Fitting a nanobody to a DUF4873 protein

A binder gains little by touching a protein unless the new contacts repay the cost of displacing water. That is the problem posed by this site on a DUF4873 domain-containing protein from Mycobacteriales, where oily and polar groups mingle across loops, strands and helix. All structures and binding effects described here are computed, and none has been measured.

The target sequence, possibly a single domain, is: MSTPADDAHFHDDPHEESDYIGPATIIVRGTEIEVDVELRGYREPIDGIFRWIGRAQPNAELAEIVGDLQRMPAVIRTPHSSREGHVGDVDFWGRYRVIGKSTPPFKVATELADVEAAE

The starting nanobody, which has no reliably predicted pose, is: DVQLVESGGGLVQAGGSLGLSCAASGTDIRDYLVGWYRQAPGKQREMVATSNIVGRTLYADSAKGRFTISRDNAKNTVYLQMNSLKPEDTAVYYCNYDRVLGGGRSLDYWGQGTQVTVSS

Computed backbone of the complex, before any changes:
């Protein structure tokens, strides 16, 4: 019960440990679409690049534009900031994957903005 | 409040056809994964057909080639056209609207069901 390793493993669920859950505007092909998102950031161990990933909740306007594409350029705007990324790979429930690199469009608990990739 | 009302069930002879519909009120089906499920006496409810928000459909093996799911977002209605019916299609058919909200939450609505009976 009191072991640190047990507590750490309990918190490894990436879906339940989102860094941002809330409204966003996804801009695709010049169209602004208001949708809720869940986003999480992490530093990729292999290349050291900070990445952010998540899902946009089901939204028919987004689906009409993105369709079945694996990857479409997008701007992800939250109340915190706007960042370029991509959307695609819709799942069974109609959620689009949202991905990006370097500075995320949300705040993280520590100085995440200071870990931008060298390139 | 969200309500789903199935209709179109009934008694039909083997080889016949039947069209089911499921009208929704209190919500907009555009953002939902929609589907038809069925349950025969003594069996578990099973998926028959689904249609997601990008128009992809999925059919159970038992339904492929015979059944067609469609949706009309303007009428807030989902349909199941059933052709070449067999006695083993006899079941209560339920429509389902399912939407993920995030944070581990979802909306999952079911109709009360409509009986389909296929006589030999």
């Amino acid at each position: 019960m009191s072991t640190p390793a047990d507590d750490a493993h309990f918190h490894d669920d990436p879906h339940e440990e989102s860094d941002y859950i809330g409204p966003a505007t996804i801009i695709v092909r010049g169209t602004e679409i208001e949708v809720d998102v869940e986003l999480r950031g992490y530093r990729e161990p292999i290349d050291g690049i900070f990445r952010w990933i998540g899902r946009a909740q089901p939204n028919a306007e987004l689906a009409e534009i993105v369709g079945d594409l694996q990857r479409m350029p997008a701007v992800i705007r939250t109340p915190h900031s706007s960042r370029e990324g991509h959307v695609g790979d819709v799942d069974f429930w109609g959620r689009y994957r949202v991905i990006g690199k370097s500075t995320p469009p949300f705040k993280v608990a520590t100085e995440l903005a200071d870990v931008e990739a060298a390139e | 409040d969200v309500q789903l009302v199935e209709s179109g069930g009934g008694l039909v002879q083997a080889g016949g056809s039947l069209g089911l519909s499921c009208a929704a009120s209190g919500t907009d089906i555009r953002d939902y994964l929609v589907g038809w499920y069925r349950q025969a006496p003594g069996k578990q409810r099973e998926m028959v057909a689904t249609s997601n928000i990008v128009g992809r459909t999925l059919y159970a093996d038992s339904a492929k080639g015979r059944f067609t799911i469609s949706r009309d977002n303007a009428k807030n209605t989902v349909y199941l056209q059933m052709n070449s019916l067999k006695p083993e299609d006899t079941a209560v058919y339920y429509c389902n609207y399912d939407r993920v909200l995030g944070g581990g939450r979802s909306l999952d609505y079911w109709g009360q069901g409509t009986q389909v009976t296929v006589s030999s």

Residues are numbered sequentially along each chain, not by an antibody scheme. Mutations are always in the binder, mostly in its binding loops CDR1, CDR2 and CDR3, and the residues they contact belong to the target. Each round modifies the running best, initially the starting nanobody.

Is glycine 103 to histidine, in CDR3, a help, a hindrance or neither for binding? A predicted hindrance. Neither version settles into a dependable pose, so contacts cannot say why.

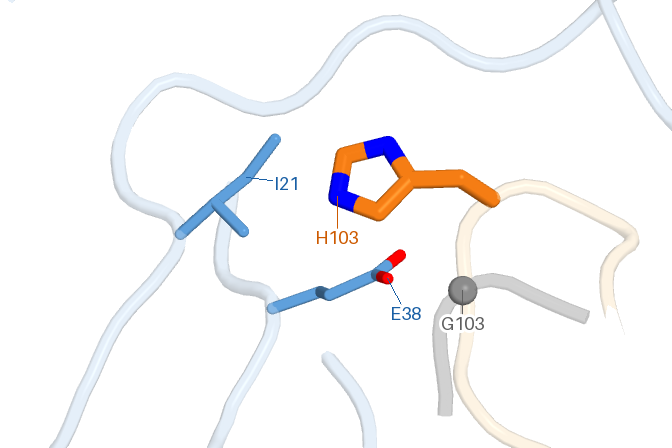
Glycine 103 to histidine near target Ile21 and Glu38, with the old side chain gray, the new one orange and target residues blue. In every panel, a dashed line is a polar contact in that particular model; the text counts only contacts that most of the models share.

True or false: aspartate 31 to asparagine, asparagine 52 to proline and leucine 101 to phenylalanine together change binding very little. False; predicted binding deteriorates. With one mutation in each loop and no trustworthy pose, none can be singled out.

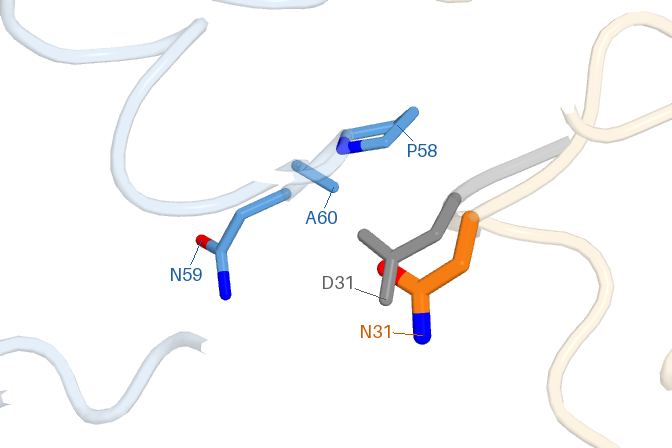
Aspartate 31 to asparagine near target Pro58, Asn59 and Ala60, with the old binder laid onto the new pose.

Do leucine 33 to aspartate in CDR1, arginine 56 to valine in CDR2 and glycine 103 to proline impair binding? Yes, the prediction is poorer. Charge and backbone flexibility change at once, and the placement remains too uncertain to interpret.

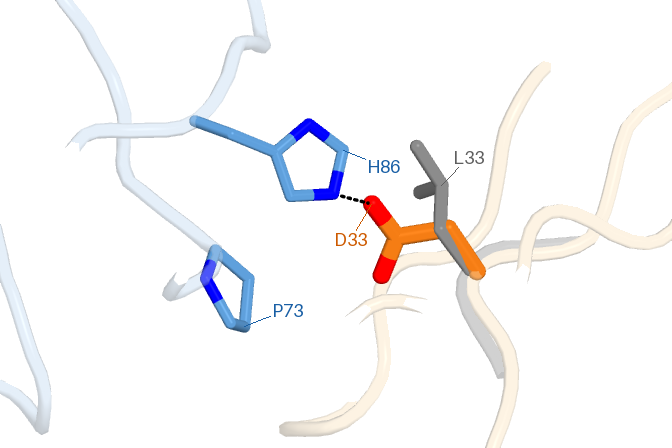
Leucine 33 to aspartate near target Pro73 and His86, with the old binder laid onto the new pose.

What is your verdict on leucine 33 to threonine alone? It is expected to hinder binding. A smaller, more polar side chain may give up useful oily surface, though no reliable pose confirms this.

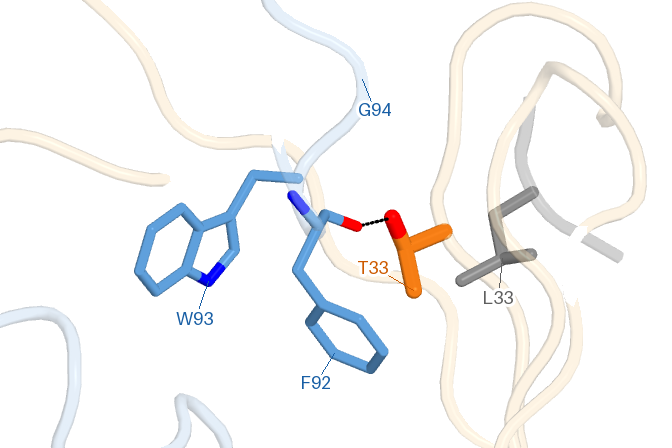
Leucine 33 to threonine near target Phe92, Trp93 and Gly94.

True or false: valine 100 to serine, in CDR3, makes little difference. False; computed binding worsens. Again an oily group becomes polar, and again there are no dependable contacts to inspect. The starting nanobody remains the running best.

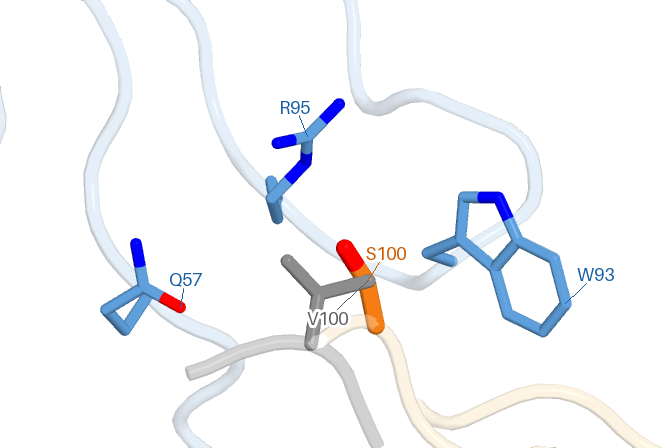
Valine 100 to serine near target Gln57, Trp93 and Arg95.

Do aspartate 31 to asparagine and, in CDR2, leucine 58 to lysine impair binding? No, they improve predicted binding, and both are kept. A credible pose now emerges, with Asn31 hydrogen bonding to the backbone of target Ala60 and Lys58 resting against target Phe92. Lysine's hydrocarbon stem can cover an aromatic ring while its charged tip stays in water. Both mutations also make the binder more positive, which may suit this acidic target, but their shares cannot be separated.

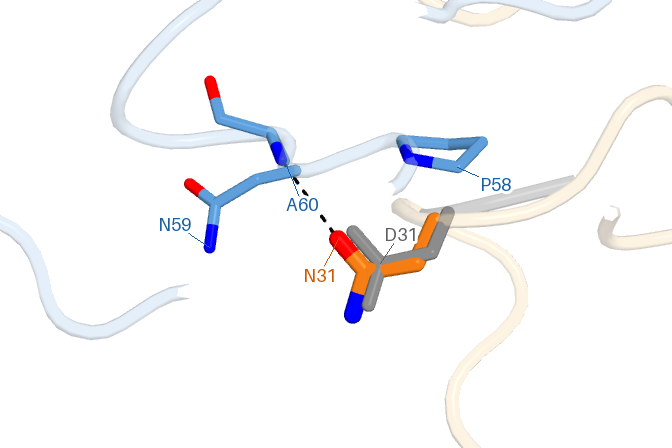
Aspartate 31 to asparagine near target Pro58, Asn59 and Ala60.

Would you call glycine 103 to arginine a help, a hindrance or neither? A help, by prediction, and it joins the running best. The backbone hydrogen bond to target Glu38 persists, and the new side chain lies against target Ile21. That added contact may contribute, although the pose also shifts.

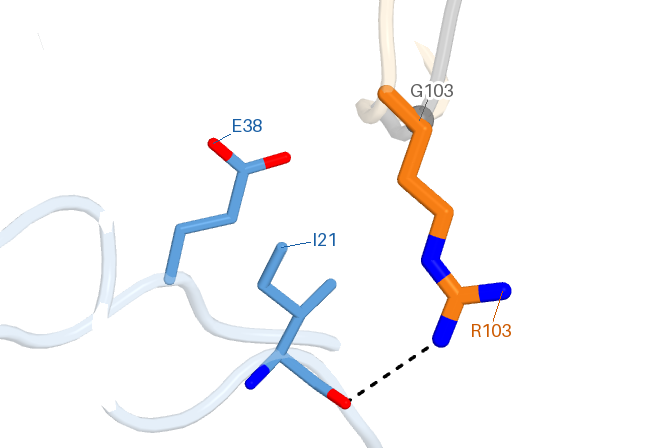
Glycine 103 to arginine near target Ile21 and Glu38, with the old binder laid onto the new pose.

True or false: arginine 30 to tyrosine, isoleucine 53 to phenylalanine and aspartate 98 to proline, one in each loop, barely alter binding. False; predicted binding falls sharply, and no reliable pose remains. Arg30 had formed a salt bridge with target Glu64, Ile53 had nestled against Pro58, Ala63 and Gly94, and Asp98 had touched His9. Lost charge pairing, crowding or a constrained backbone could each be responsible.

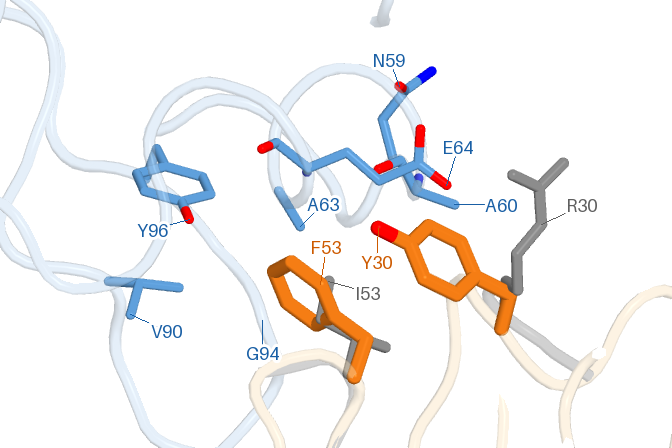
Isoleucine 53 to phenylalanine and arginine 30 to tyrosine near target Ala63, Glu64 and Gly94, with the variant laid onto the earlier pose.

Is binding impaired by aspartate 98 to tyrosine, valine 100 to proline and aspartate 108 to glutamate, all in CDR3? No, modelled binding improves, and all three carry forward. Position 98 trades target His9 for Pro4, Ala5 and Trp93. Position 100 keeps Pro58 and Trp93 while exchanging Phe10 for Arg95. Glu108 only grazes the target's N-terminal tail, where the binder's Tyr37 and Trp110 now meet Thr3. Broader ring packing is a plausible explanation for the combined gain.

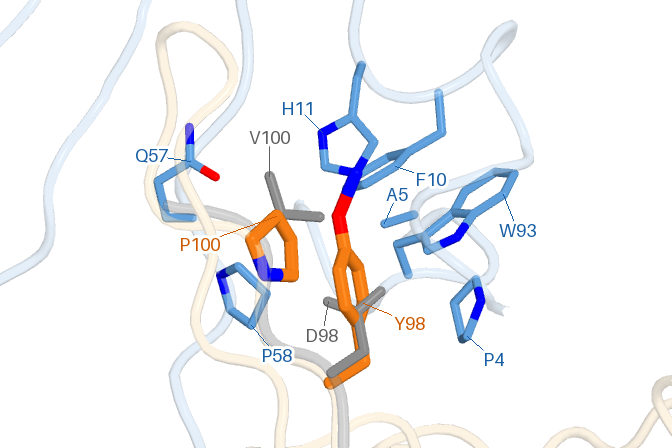
Valine 100 to proline and aspartate 98 to tyrosine near target Pro4, Ala5, Pro58 and Trp93.

Do asparagine 96 to arginine, at the base of CDR3, and proline 100 to asparagine help, hinder or do neither? They are predicted to hinder. Position 96 moves from target Pro4 to Ser2, while Asn100 merely brushes Gln57 and Pro58, giving up proline's close fit. The binder's Val54 also loses Gly67, and Tyr98 loses Pro4 and Ala5. The interface appears to loosen in several places.

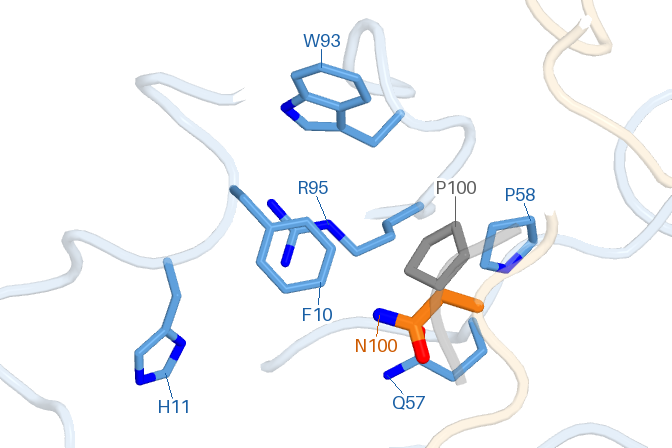
Proline 100 to asparagine near target Gln57, Pro58, Trp93 and Arg95.

True or false: asparagine 31 to aspartate with tyrosine 98 to histidine leaves binding much the same. False; it deteriorates in the prediction. Asp31 retains the bond to target Ala60. His98 touches Ala5 and bonds to its backbone, but leaves Pro4 and Trp93. The pose shifts, costing the binder's Tyr37 its contact with Thr3, Arg56 its contact with Phe92, and Arg99 its bond to the Pro58 backbone. One new hydrogen bond seemingly cannot offset these losses.

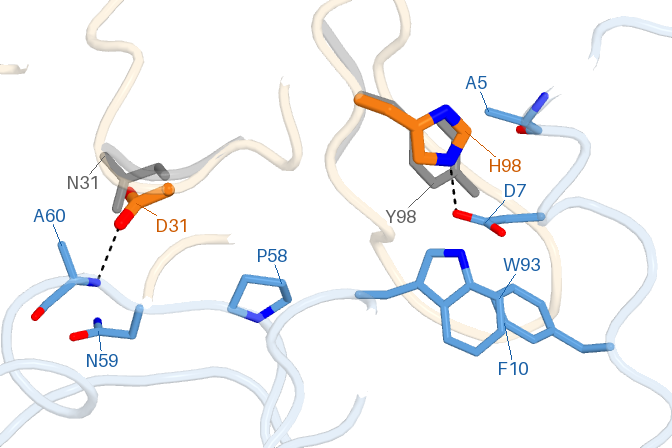
Tyrosine 98 to histidine and asparagine 31 to aspartate near target Ala5, Ala60 and Trp93.

Do arginine 56 to tyrosine and tyrosine 98 to phenylalanine impair binding? Yes, severely according to the model, which no longer places the binder reliably. Arg56 had supplied a salt bridge to target Asp68, a hydrogen bond to the Val90 backbone and packing against Phe92, a combination tyrosine cannot reproduce. Position 98 loses only a hydroxyl, so arginine's removal is the likelier cause, though it is not tested alone.

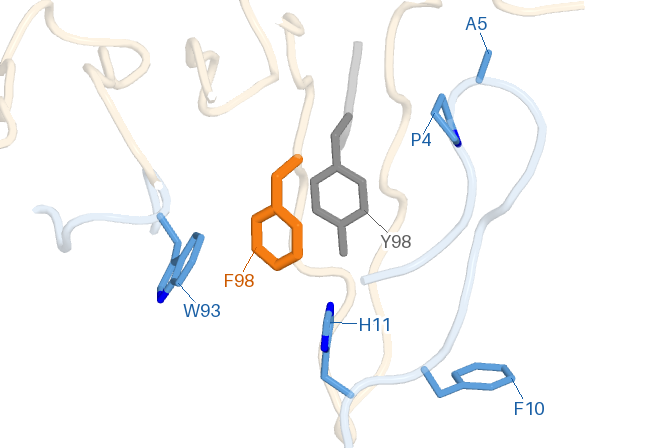
Tyrosine 98 to phenylalanine near target Pro4, Ala5 and Trp93.

How would you judge asparagine 52 to threonine, in CDR2? As a predicted hindrance. Threonine still touches target Phe92 but lacks asparagine's hydrogen bond to its backbone. As the pose shifts, the binder's Arg105 gains Phe10, but Tyr37 leaves Thr3 and Pro4, and Arg56 loses its bond to Val90. This lone mutation suggests that the longer amide helps hold the loop in position.

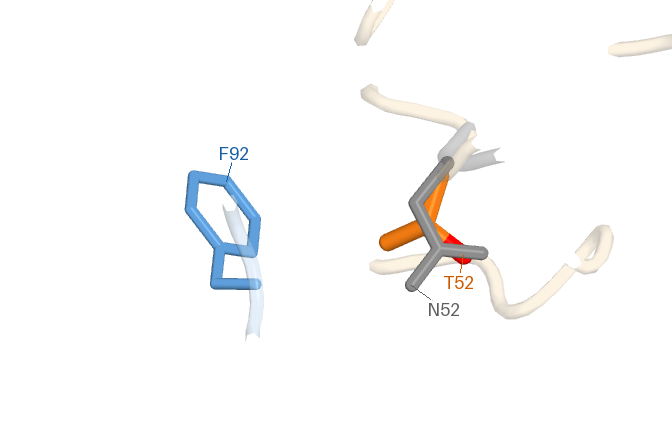
Asparagine 52 to threonine beside target Phe92, with the old binder laid onto the new pose.

True or false: isoleucine 53 to threonine and proline 100 to serine have little effect. False; expected binding is far weaker, and the pose becomes unreliable. Both original residues pressed against target Pro58, with Ile53 also covering Ala63 and Gly94, and Pro100 covering Trp93 and Arg95. Small hydroxyl-bearing side chains probably fill these largely nonpolar spaces poorly.

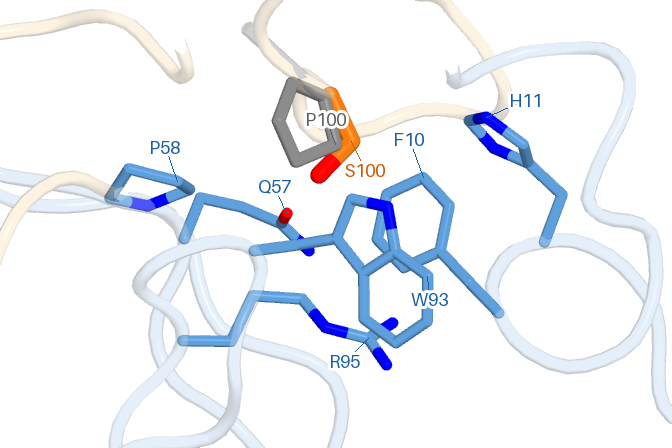
Proline 100 to serine near target Pro58, Trp93 and Arg95, with the variant laid onto the earlier pose.

Does pairing threonine 50 to serine with asparagine 52 to glycine impair binding? Yes, the computed loss is large, leaving no dependable pose. Both CDR2 residues had rested on target Phe92. Glycine removes the amide that bonded to its backbone and adds flexibility, which may matter more than the methyl group lost at position 50.

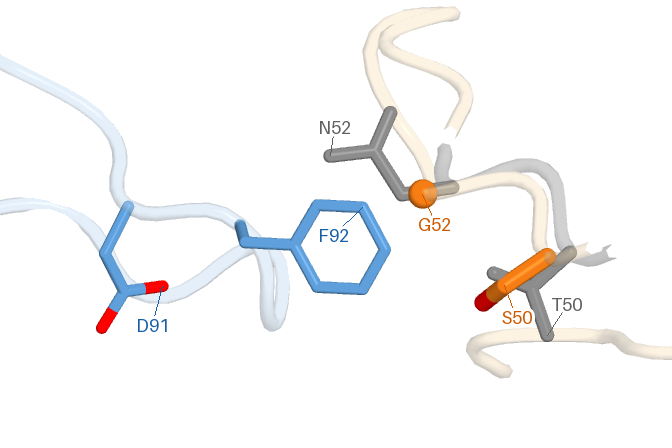
Asparagine 52 to glycine and threonine 50 to serine near target Asp91 and Phe92.

Are arginine 56 to leucine and arginine 103 to tyrosine a help, a hindrance or neither? A hindrance, the model predicts. Tyr103 preserves the contacts with target Ile21 and Glu38, whereas Leu56 only skims Val90, abandoning Asp68 and Phe92. The binder's Asn52 gains a bond to the Asp91 backbone but stops packing against Phe92. Suspicion again falls on position 56.

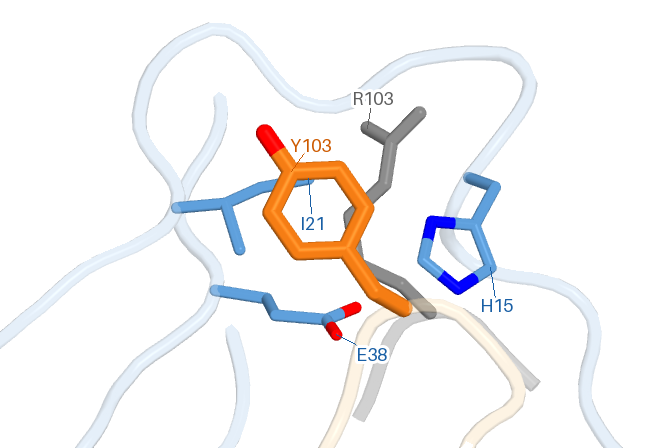
Arginine 103 to tyrosine near target His15, Ile21 and Glu38.

True or false: glycine 102 to isoleucine, in CDR3, changes binding very little. False; predicted binding improves, and the mutation stays. Glycine hardly reached target Glu38 and Gln57, but isoleucine fits against Ile21, Asp36, Val37 and Glu38, and the binder's Val54 gains contact with Asp68. The branched hydrocarbon probably fills vacant space along the target's strands, where even acidic residues offer carbon surface.

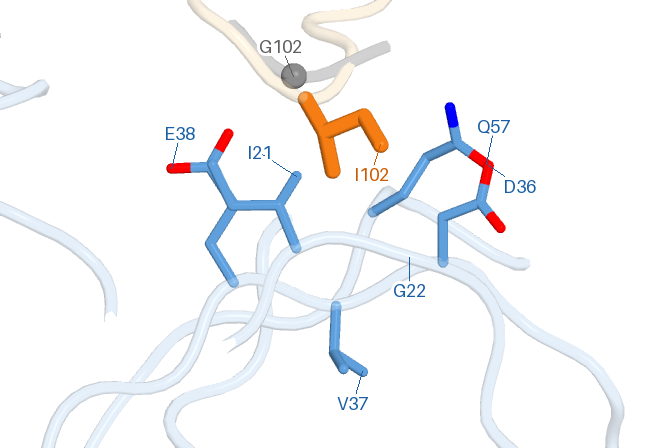
Glycine 102 to isoleucine near target Ile21, Asp36, Val37 and Glu38.

Do threonine 50 to alanine, arginine 99 to tyrosine in CDR3 and arginine 103 to glycine impair binding? No, the prediction improves, and all three are adopted. Ala50 still meets target Phe92. Tyr99 keeps arginine's packing on Gln57 and Pro58 and its bond to the Pro58 backbone, while adding a hydrogen bond to Gln57. Gly103 gives up Ile21 but retains its backbone bond to Glu38. Elsewhere in the binder, Ile53 gains Asn59 and Ala60 and the Ile102 backbone bonds to Gln57, while Tyr98 loses Ala8 and Pro100 loses Trp93. With Ile102 covering Ile21, Arg103 may have become dispensable, though no mutation earns separate credit.

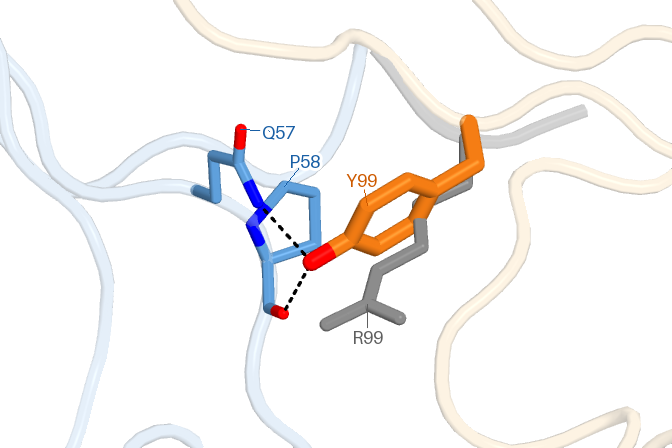
Arginine 99 to tyrosine beside target Gln57 and Pro58.

This last design is the best overall, with a confidently modelled interface and far better predicted binding than the start. Its sequence is: DVQLVESGGGLVQAGGSLGLSCAASGTDIRNYLVGWYRQAPGKQREMVAASNIVGRTKYADSAKGRFTISRDNAKNTVYLQMNSLKPEDTAVYYCNYYYPLIGGRSLEYWGQGTQVTVSS

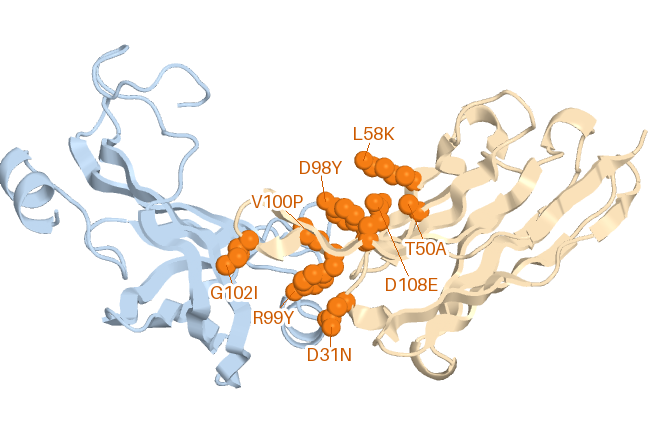
The final complex, with the target pale blue, the binder pale orange and side chains that differ from the start as orange spheres.

The predictions favor a binder that covers target Phe92 and Trp93 while hydrogen bonding to nearby backbone. Leu33, Ala50 and Lys58 provide hydrocarbon around Phe92, and Tyr98 lays a ring against Trp93. Position 52 prefers asparagine's amide, and position 56 appears to need arginine to pair with target Asp68.

Around target Gln57 and Pro58, the favored binder has nonpolar Ile53 and Pro100, with Tyr99 both packing and hydrogen bonding. Arg30 and Asn31 meet target Ala60. On the target's strands, Ile102 supplies hydrophobic bulk, while position 103 can reach Glu38 through its backbone alone.

The predictions discourage shortening Asn52, removing the charge of Arg56, and placing small polar residues at binder positions 33, 53 or 100. The warnings about positions 53 and 56 are less certain, since those residues only ever change alongside others.